Side-chain substitutions in a minibinder against an HNH nuclease domain

The binder covered a patch where the amino-terminal segment, a helix and a largely nonpolar loop came together on its target, an HNH nuclease domain-containing protein from Rhodobacterales. All structures and binding effects described here were computed, and none was tested by experiment.

Target sequence: MEWLPADMSDTSAEWWLDTFDNHAEALEQKVQSYLSQARVTSQGCRELGTQQCPARVQWRGQRMRVYQLIAWAEAGQVPLPKTVVRHLCNNRACINQQHLAIGTLAQNLFDQRQKRSDEINLNWTHR

Starting binder, 84 residues: MKTYEVYSKEEAIEAVEELLKKKEPDMRIFLTLDDRRYIIIVELFREKYVAVQIRRVDTGEVIERAIVAKKKLRKYLEKVLSEL

A model of the two together, with the target as the first chain:
């Protein structure tokens, strides 16, 4: 894997792989349950919890914000290091997937992006 | 490793899907849009996933990295390529 670390032992990544592989139906049921509990605002946000304390979920030994669960589930993506879920609406209580985006930590990753051109020719192993 | 040249976002998606159907272990797709050229690198990751990286060819800037479930792959590519 050219761009992945040689050690893919991120517990969050493994949890998500297991969840997609073995618990997909339960994941969908949890996502729909949280969406049904959310308050719909005039701006189209779906709020669960408060901005100071966004709703949390604990499931199969993993703990996260509900908006994180929903964002990754809808994307079908496995979280990678330094990736985050961001609110396009700036409302941390919102769990509406259309108001969520997956991105990178701005300052550190931005600096690393500026310097990556000379790393294109690094000795990355090909599969 | 398979290398492809495509000239539209839909052609890029179709190329990825065709290569996954043939179970190619990795592929490189060069996407040319007007005067901009991107490389899409796709690698099989376990049975049900792919690792995707998209870079601008002229700058080397990495635009995107993800591990994506195969059944979500078309939707994922439609979204990220629409932002190019």

At the start, the binder's fifth strand ran beside the target loop, making backbone hydrogen bonds to Gly76 and Val78. Its third and fourth strands faced the target's amino terminus and helical residues Leu17, Phe20 and Asp21. Each candidate was built on and compared with the parent sequence, the best design up to that point. All substitutions were in the binder.

Candidate 1. Glutamine went in place of Pro25, a loop residue with no steady target contact, and serine in place of Ile67, which lay against target Leu4, Val78 and Leu80 from the fifth strand. Predicted affinity decreased, and no reliable binding arrangement emerged. Small, polar serine may have left that nonpolar patch uncovered, though the proline's loss could also have mattered.

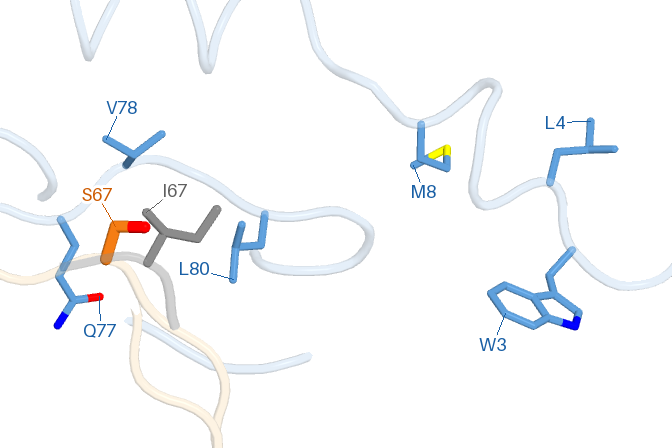
Serine in place of Ile67 near target Leu4, Val78 and Leu80, with the old side chain gray, the new one orange and target residues blue. In every panel, a dashed line is a polar contact in that particular model; a bond that most other predictions lack is treated as absent in the text.

Candidate 2. This carried lysine in place of Glu43, a third-strand residue hydrogen-bonded to the backbone of target Met1, and leucine in place of Ile67. It came out far ahead in the prediction and became the parent sequence. Lys43 lay against target Trp3, which binder Arg65 no longer touched. Leu67 kept isoleucine's contacts with target Leu4 and Val78, including the backbone bond to Val78. Leucine's shape may have fitted better, but either substitution could have produced the gain.

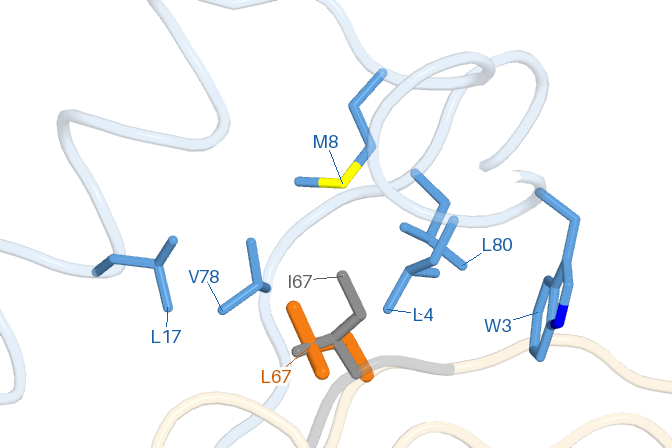
Leucine in place of Ile67, with target Leu4, Val78 and Leu80.

Candidate 3. Leucine was put in place of Phe45, which rested on target Leu17 from the third strand, and methionine in place of Leu67, the partner of target Leu4 and Val78. The pair was expected to hurt greatly, and the binder's placement became uncertain. Both new residues were hydrophobic, suggesting that shape mattered at one or both sites.

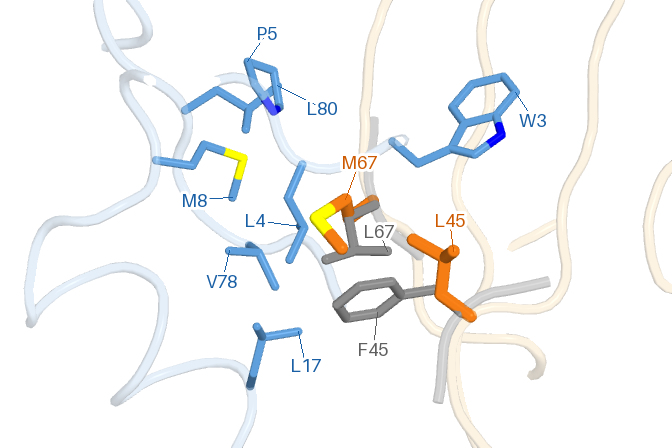
Methionine in place of Leu67 and leucine in place of Phe45, near target Leu4, Leu17 and Val78.

Candidate 4. The fifth strand received leucine in place of Ala66, which only grazed target Gln77 and Leu80, and phenylalanine in place of Leu67. Predicted affinity fell sharply, with no dependable model of the complex. The added bulk may have kept the strand from approaching the target loop.

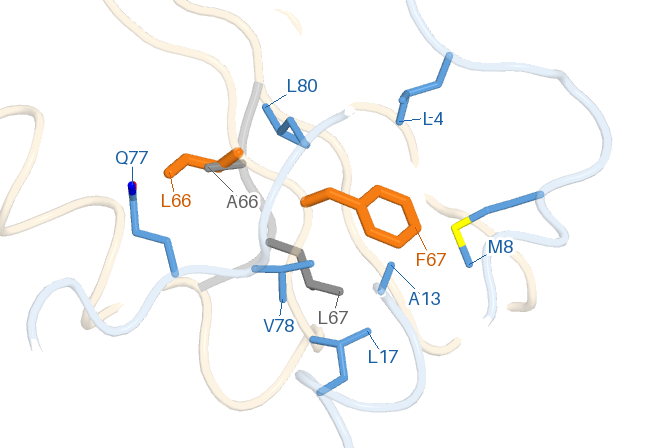
Phenylalanine in place of Leu67 and leucine in place of Ala66, near target Gln77, Val78 and Leu80.

Candidate 5. Proline was introduced in place of both Lys48, a loop residue brushing target Asp21, and Ala66, at the edge of target Gln77 and Leu80. The candidate came out far behind in the prediction and could not be placed with confidence. Proline restricts the backbone and lacks an amide hydrogen, so it could have distorted either the loop or the strand.

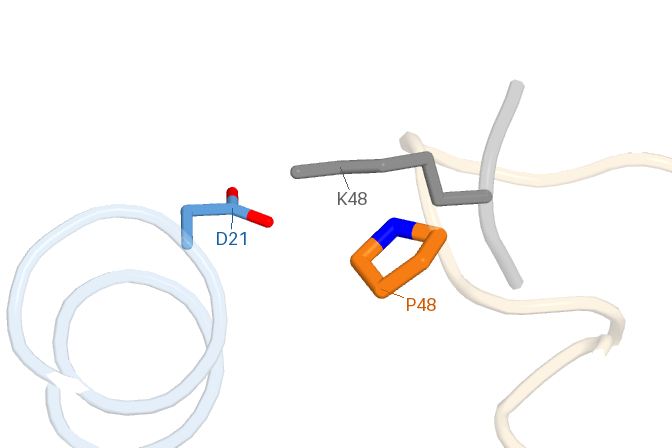
Proline in place of Lys48, beside target Asp21.

Candidate 6. The only substitution was threonine in place of Ala12, in the first helix and without steady target contact. Predicted affinity increased, and this became the parent sequence. The binder shifted on the target, but Thr12 made no steady contact either, so the contacts did not explain the gain.

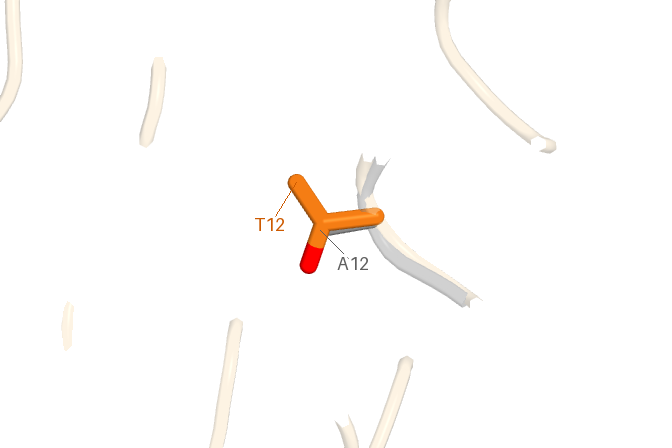
Threonine in place of Ala12, with no target residue close enough to be drawn.

Candidate 7. Histidine went in place of Arg46, whose side chain reached from a loop to form a salt bridge with target Glu14. Glutamine went in place of Lys72, which lay over target Ala75 and Gly76 from the second helix and hydrogen-bonded to the Glu74 backbone. A large decrease in predicted affinity followed, and the binding mode was unresolved. Both substitutions traded a long, positive side chain for a shorter, largely neutral one, possibly weakening these polar links.

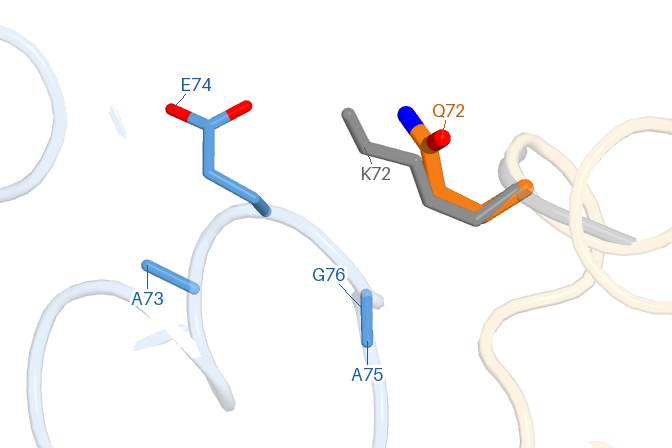
Glutamine in place of Lys72, near target Glu74, Ala75 and Gly76.

Candidate 8. This combined glutamine in place of Lys43, which by then had no steady target contact, with glycine in place of Phe45, the cover for target Leu17. It fell far behind in the prediction, without a trustworthy docked structure. Glycine offers no side chain and tends to destabilize strands, making it a plausible cause, though it was not isolated here.

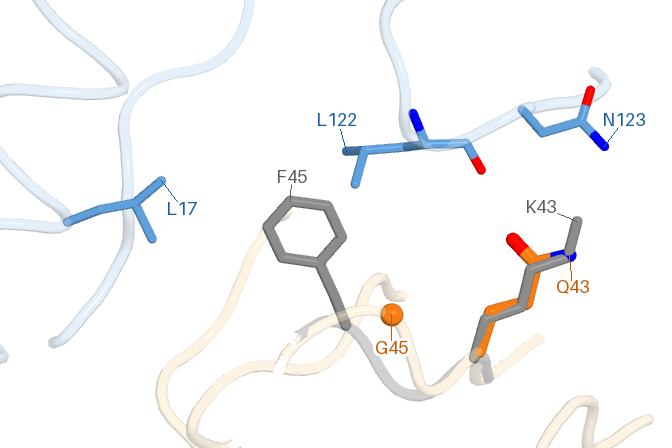
Glutamine in place of Lys43 and glycine in place of Phe45, with target Leu17, Leu122 and Asn123.

Candidate 9. Phenylalanine was put in place of Tyr49 and asparagine in place of the lightly contacting Ala66. From the fourth strand, Tyr49 had nestled among target Leu17, Phe20, Asp21 and Val78, hydrogen-bonding to Asp21 and the Leu17 backbone. The substitutions were expected to hurt severely, and no clear binding position remained. Losing the tyrosine hydroxyl probably cost those bonds, although asparagine is also a poor strand former.

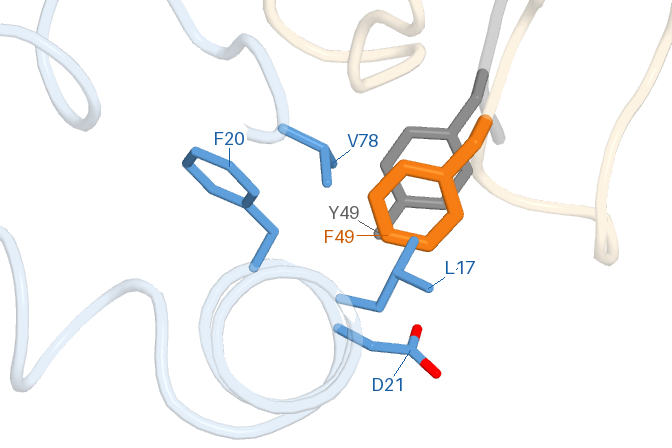
Phenylalanine in place of Tyr49, among target Leu17, Phe20, Asp21 and Val78.

Candidate 10. Phenylalanine went in place of Arg65, a fifth-strand residue in faint contact with target Leu80. Predicted affinity decreased. The new ring settled against target Trp3 and Leu80 while the binder shifted, so the extra nonpolar contact may have come at the expense of fit elsewhere.

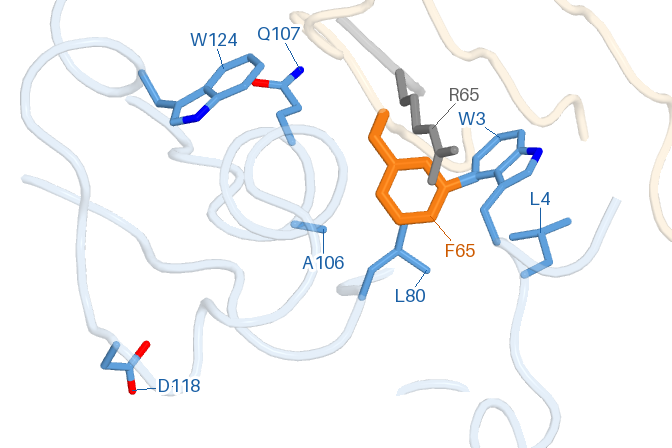
Phenylalanine in place of Arg65, near target Trp3 and Leu80.

Candidate 11. The substitutions were leucine in place of Gly60, in a loop without steady target contact, and arginine in place of Tyr76, which leaned on target Gln77 from the second helix. The prediction put this far behind and left its placement in doubt. Loop glycines often adopt backbone angles that leucine tolerates poorly, so strain within the binder was one possible cause.

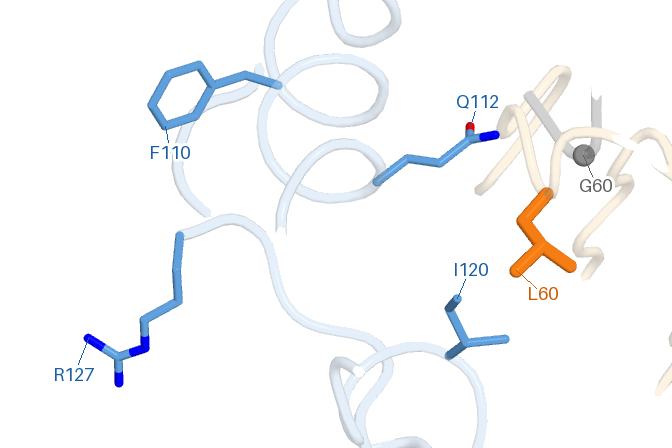
Leucine in place of Gly60, with target Phe110, Gln112, Ile120 and Arg127.

Candidate 12. Valine was tried alone in place of Lys48, which still only skimmed target Asp21. Predicted affinity dropped steeply, and no convincing complex formed. So light a contact hardly explained the loss. Lysine's charge may have attracted the aspartate, or its backbone preferences may have suited the loop, and either reason would also fit the earlier proline result.

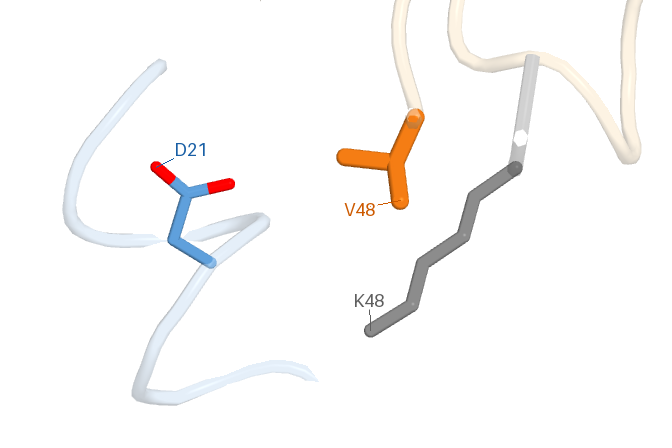
Valine in place of Lys48, beside target Asp21.

Candidate 13. This had glutamate in place of Arg46, the salt-bridge partner of target Glu14, and lysine in place of Leu67, then lying against target Val78 and Leu80. Together they were expected to hurt badly, and the binder had no well-defined position. Glutamate could have repelled Glu14, while lysine would have brought a charge onto a nonpolar patch.

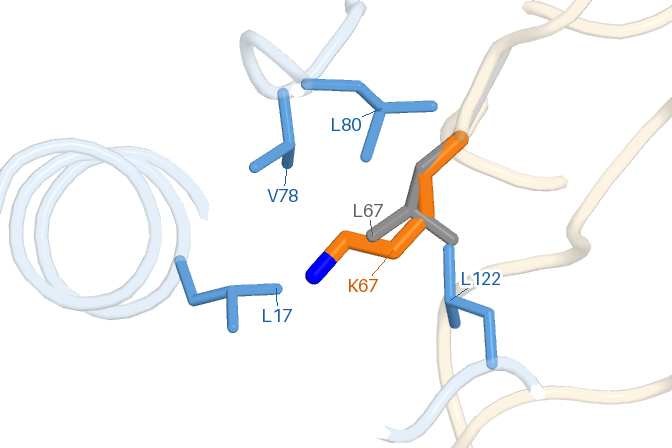
Lysine in place of Leu67, near target Leu17, Val78 and Leu80.

Candidate 14. Arginine went in place of Glu61, a loop residue with no steady target contact, and isoleucine returned in place of Leu67. The candidate came out behind in the prediction. Although the binder shifted, Ile67 kept leucine's contacts with target Val78 and Leu80, and Arg61 found no steady partner. This was consistent with a preference for leucine, but the charge reversal prevented a clean comparison.

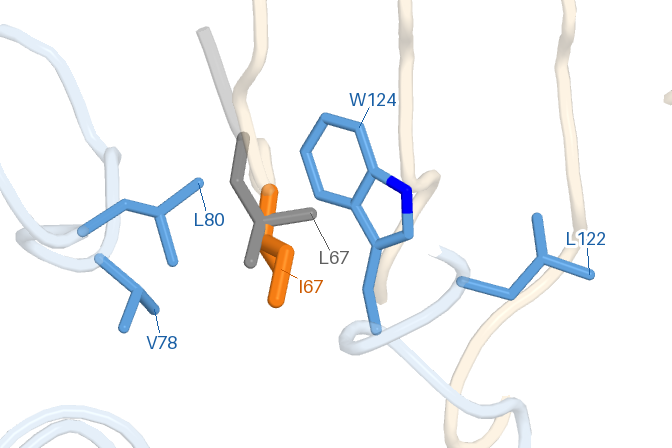
Isoleucine in place of Leu67, beside target Val78 and Leu80.

Candidate 15. Isoleucine was placed at the site facing target Leu17, in place of Phe45, along with asparagine in place of Val52, a fourth-strand residue without steady target contact. Predicted affinity decreased greatly. In the shifted complex, Ile45 met target Leu4 instead of Leu17, and Asn52 grazed target Trp3. Binder Lys48 gained a salt bridge to target Asp21, and binder Ala69 touched target Gly76. Uncovering Leu17 or weakening the strand with asparagine may have outweighed those gains.

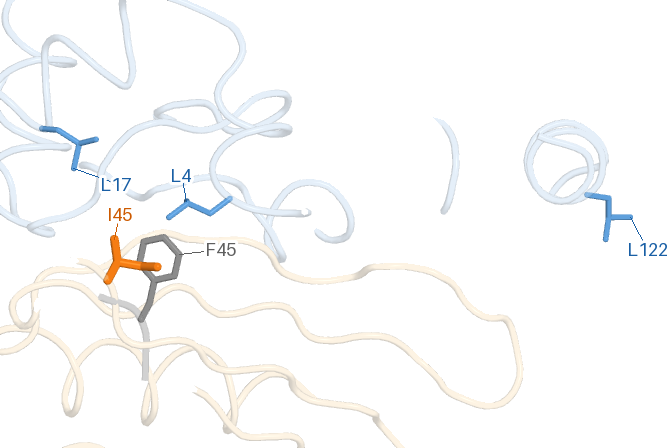
Isoleucine in place of Phe45, near target Leu4 and Leu17.

Candidate 16. The fifth strand took aspartate in place of Glu64, which had no steady target contact, and leucine in place of Ala69, whose backbone bonded to target Gly76. Predicted affinity increased greatly, making this the parent sequence. Leu69 kept that bond and also pressed against target Phe20 and Gly76. As the binder shifted, its Lys48 formed a salt bridge with target Asp21 and a hydrogen bond to the Phe20 backbone. Leucine probably filled space that alanine had left open, though Asp64, still without steady contact, may have contributed indirectly.

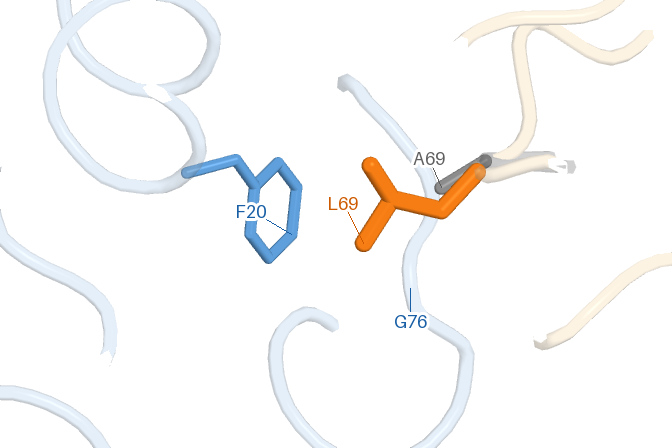
Leucine in place of Ala69, with target Phe20 and Gly76.

Candidate 17. Arginine went in place of Tyr76, by then only brushing target Gln77, and methionine in place of the terminal Leu84, which had no steady target contact. The combination was expected to hurt. In the shifted complex, Arg76 hydrogen-bonded to target Gln77 and binder Ala66 closed against the same residue, while Met84 made no steady contact. These added contacts did not explain the loss, which may have arisen within the binder.

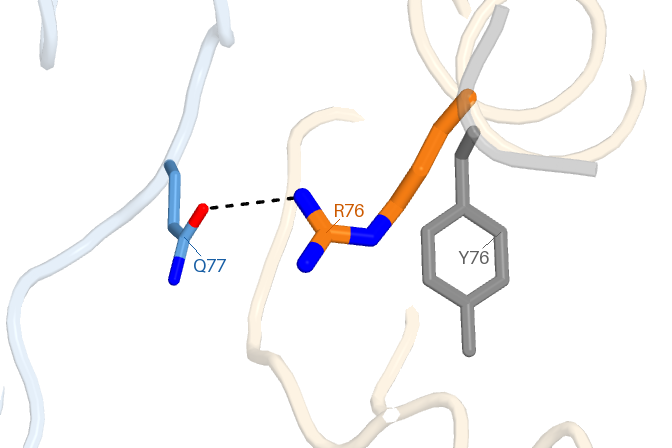
Arginine in place of Tyr76, beside target Gln77.

Candidate 18. Glycine was tried alone in place of Phe45, which still rested on target Leu17. It came out behind in the prediction. Gly45 made no steady contact, and the binder moved so that its Arg46 lay against Leu17. Binder Lys48 exchanged its salt bridge with target Asp21 for a hydrogen bond to that residue's backbone. Arginine apparently made an incomplete substitute for the ring, in keeping with the other losses when Phe45 was replaced.

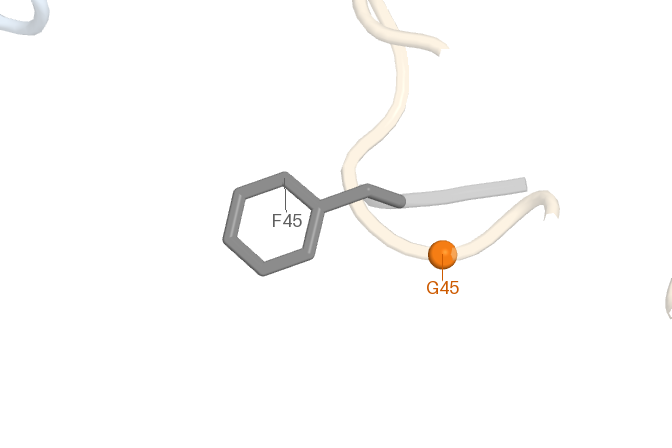
Glycine in place of Phe45, with no target residue close enough to be drawn.

The best design overall was candidate 16, which carried Thr12, Lys43, Asp64, Leu67 and Leu69. It came out far ahead of the starting binder in the prediction, with a confidently modeled interface.

Final binder: MKTYEVYSKEETIEAVEELLKKKEPDMRIFLTLDDRRYIIIVKLFREKYVAVQIRRVDTGEVIDRALVLKKKLRKYLEKVLSEL

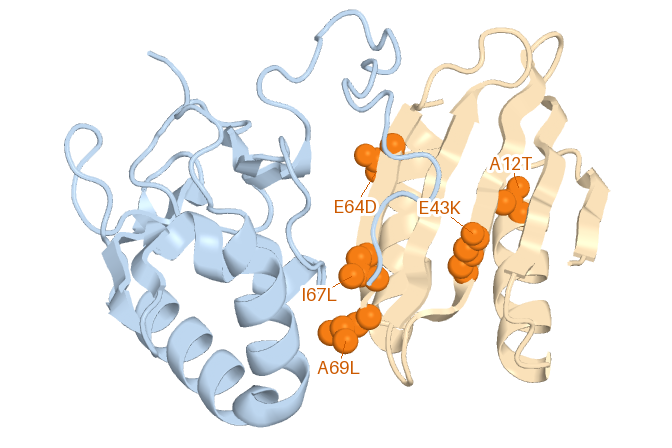
The final complex, with the target pale blue, the binder pale orange and side chains that differ from the start as orange spheres.

The predictions favored a binder strand paired with the backbone of target Gly76 and Val78. Along it, binder Leu67 covered Val78, Val68 met Gln77, and Leu69 reached Phe20, all with medium-sized hydrophobic side chains. Against the target helix, they favored a phenylalanine ring at binder position 45 over Leu17, tyrosine at 49 to combine nonpolar contact with hydrogen bonding, and lysine at 48 beside Asp21. Lysine at binder position 72 supplied a link to the backbone of target Glu74. Of these preferences, only those at 45 and 48 were supported by single substitutions.

The predictions argued against glycine at binder position 45, valine at 48 and phenylalanine at 65. Less certainly, because the substitutions came in pairs, they also disfavored polar, charged or aromatic residues at 67, larger residues or proline at 66, and losing the tyrosine hydroxyl at 49 or the positive charges at 46 and 72.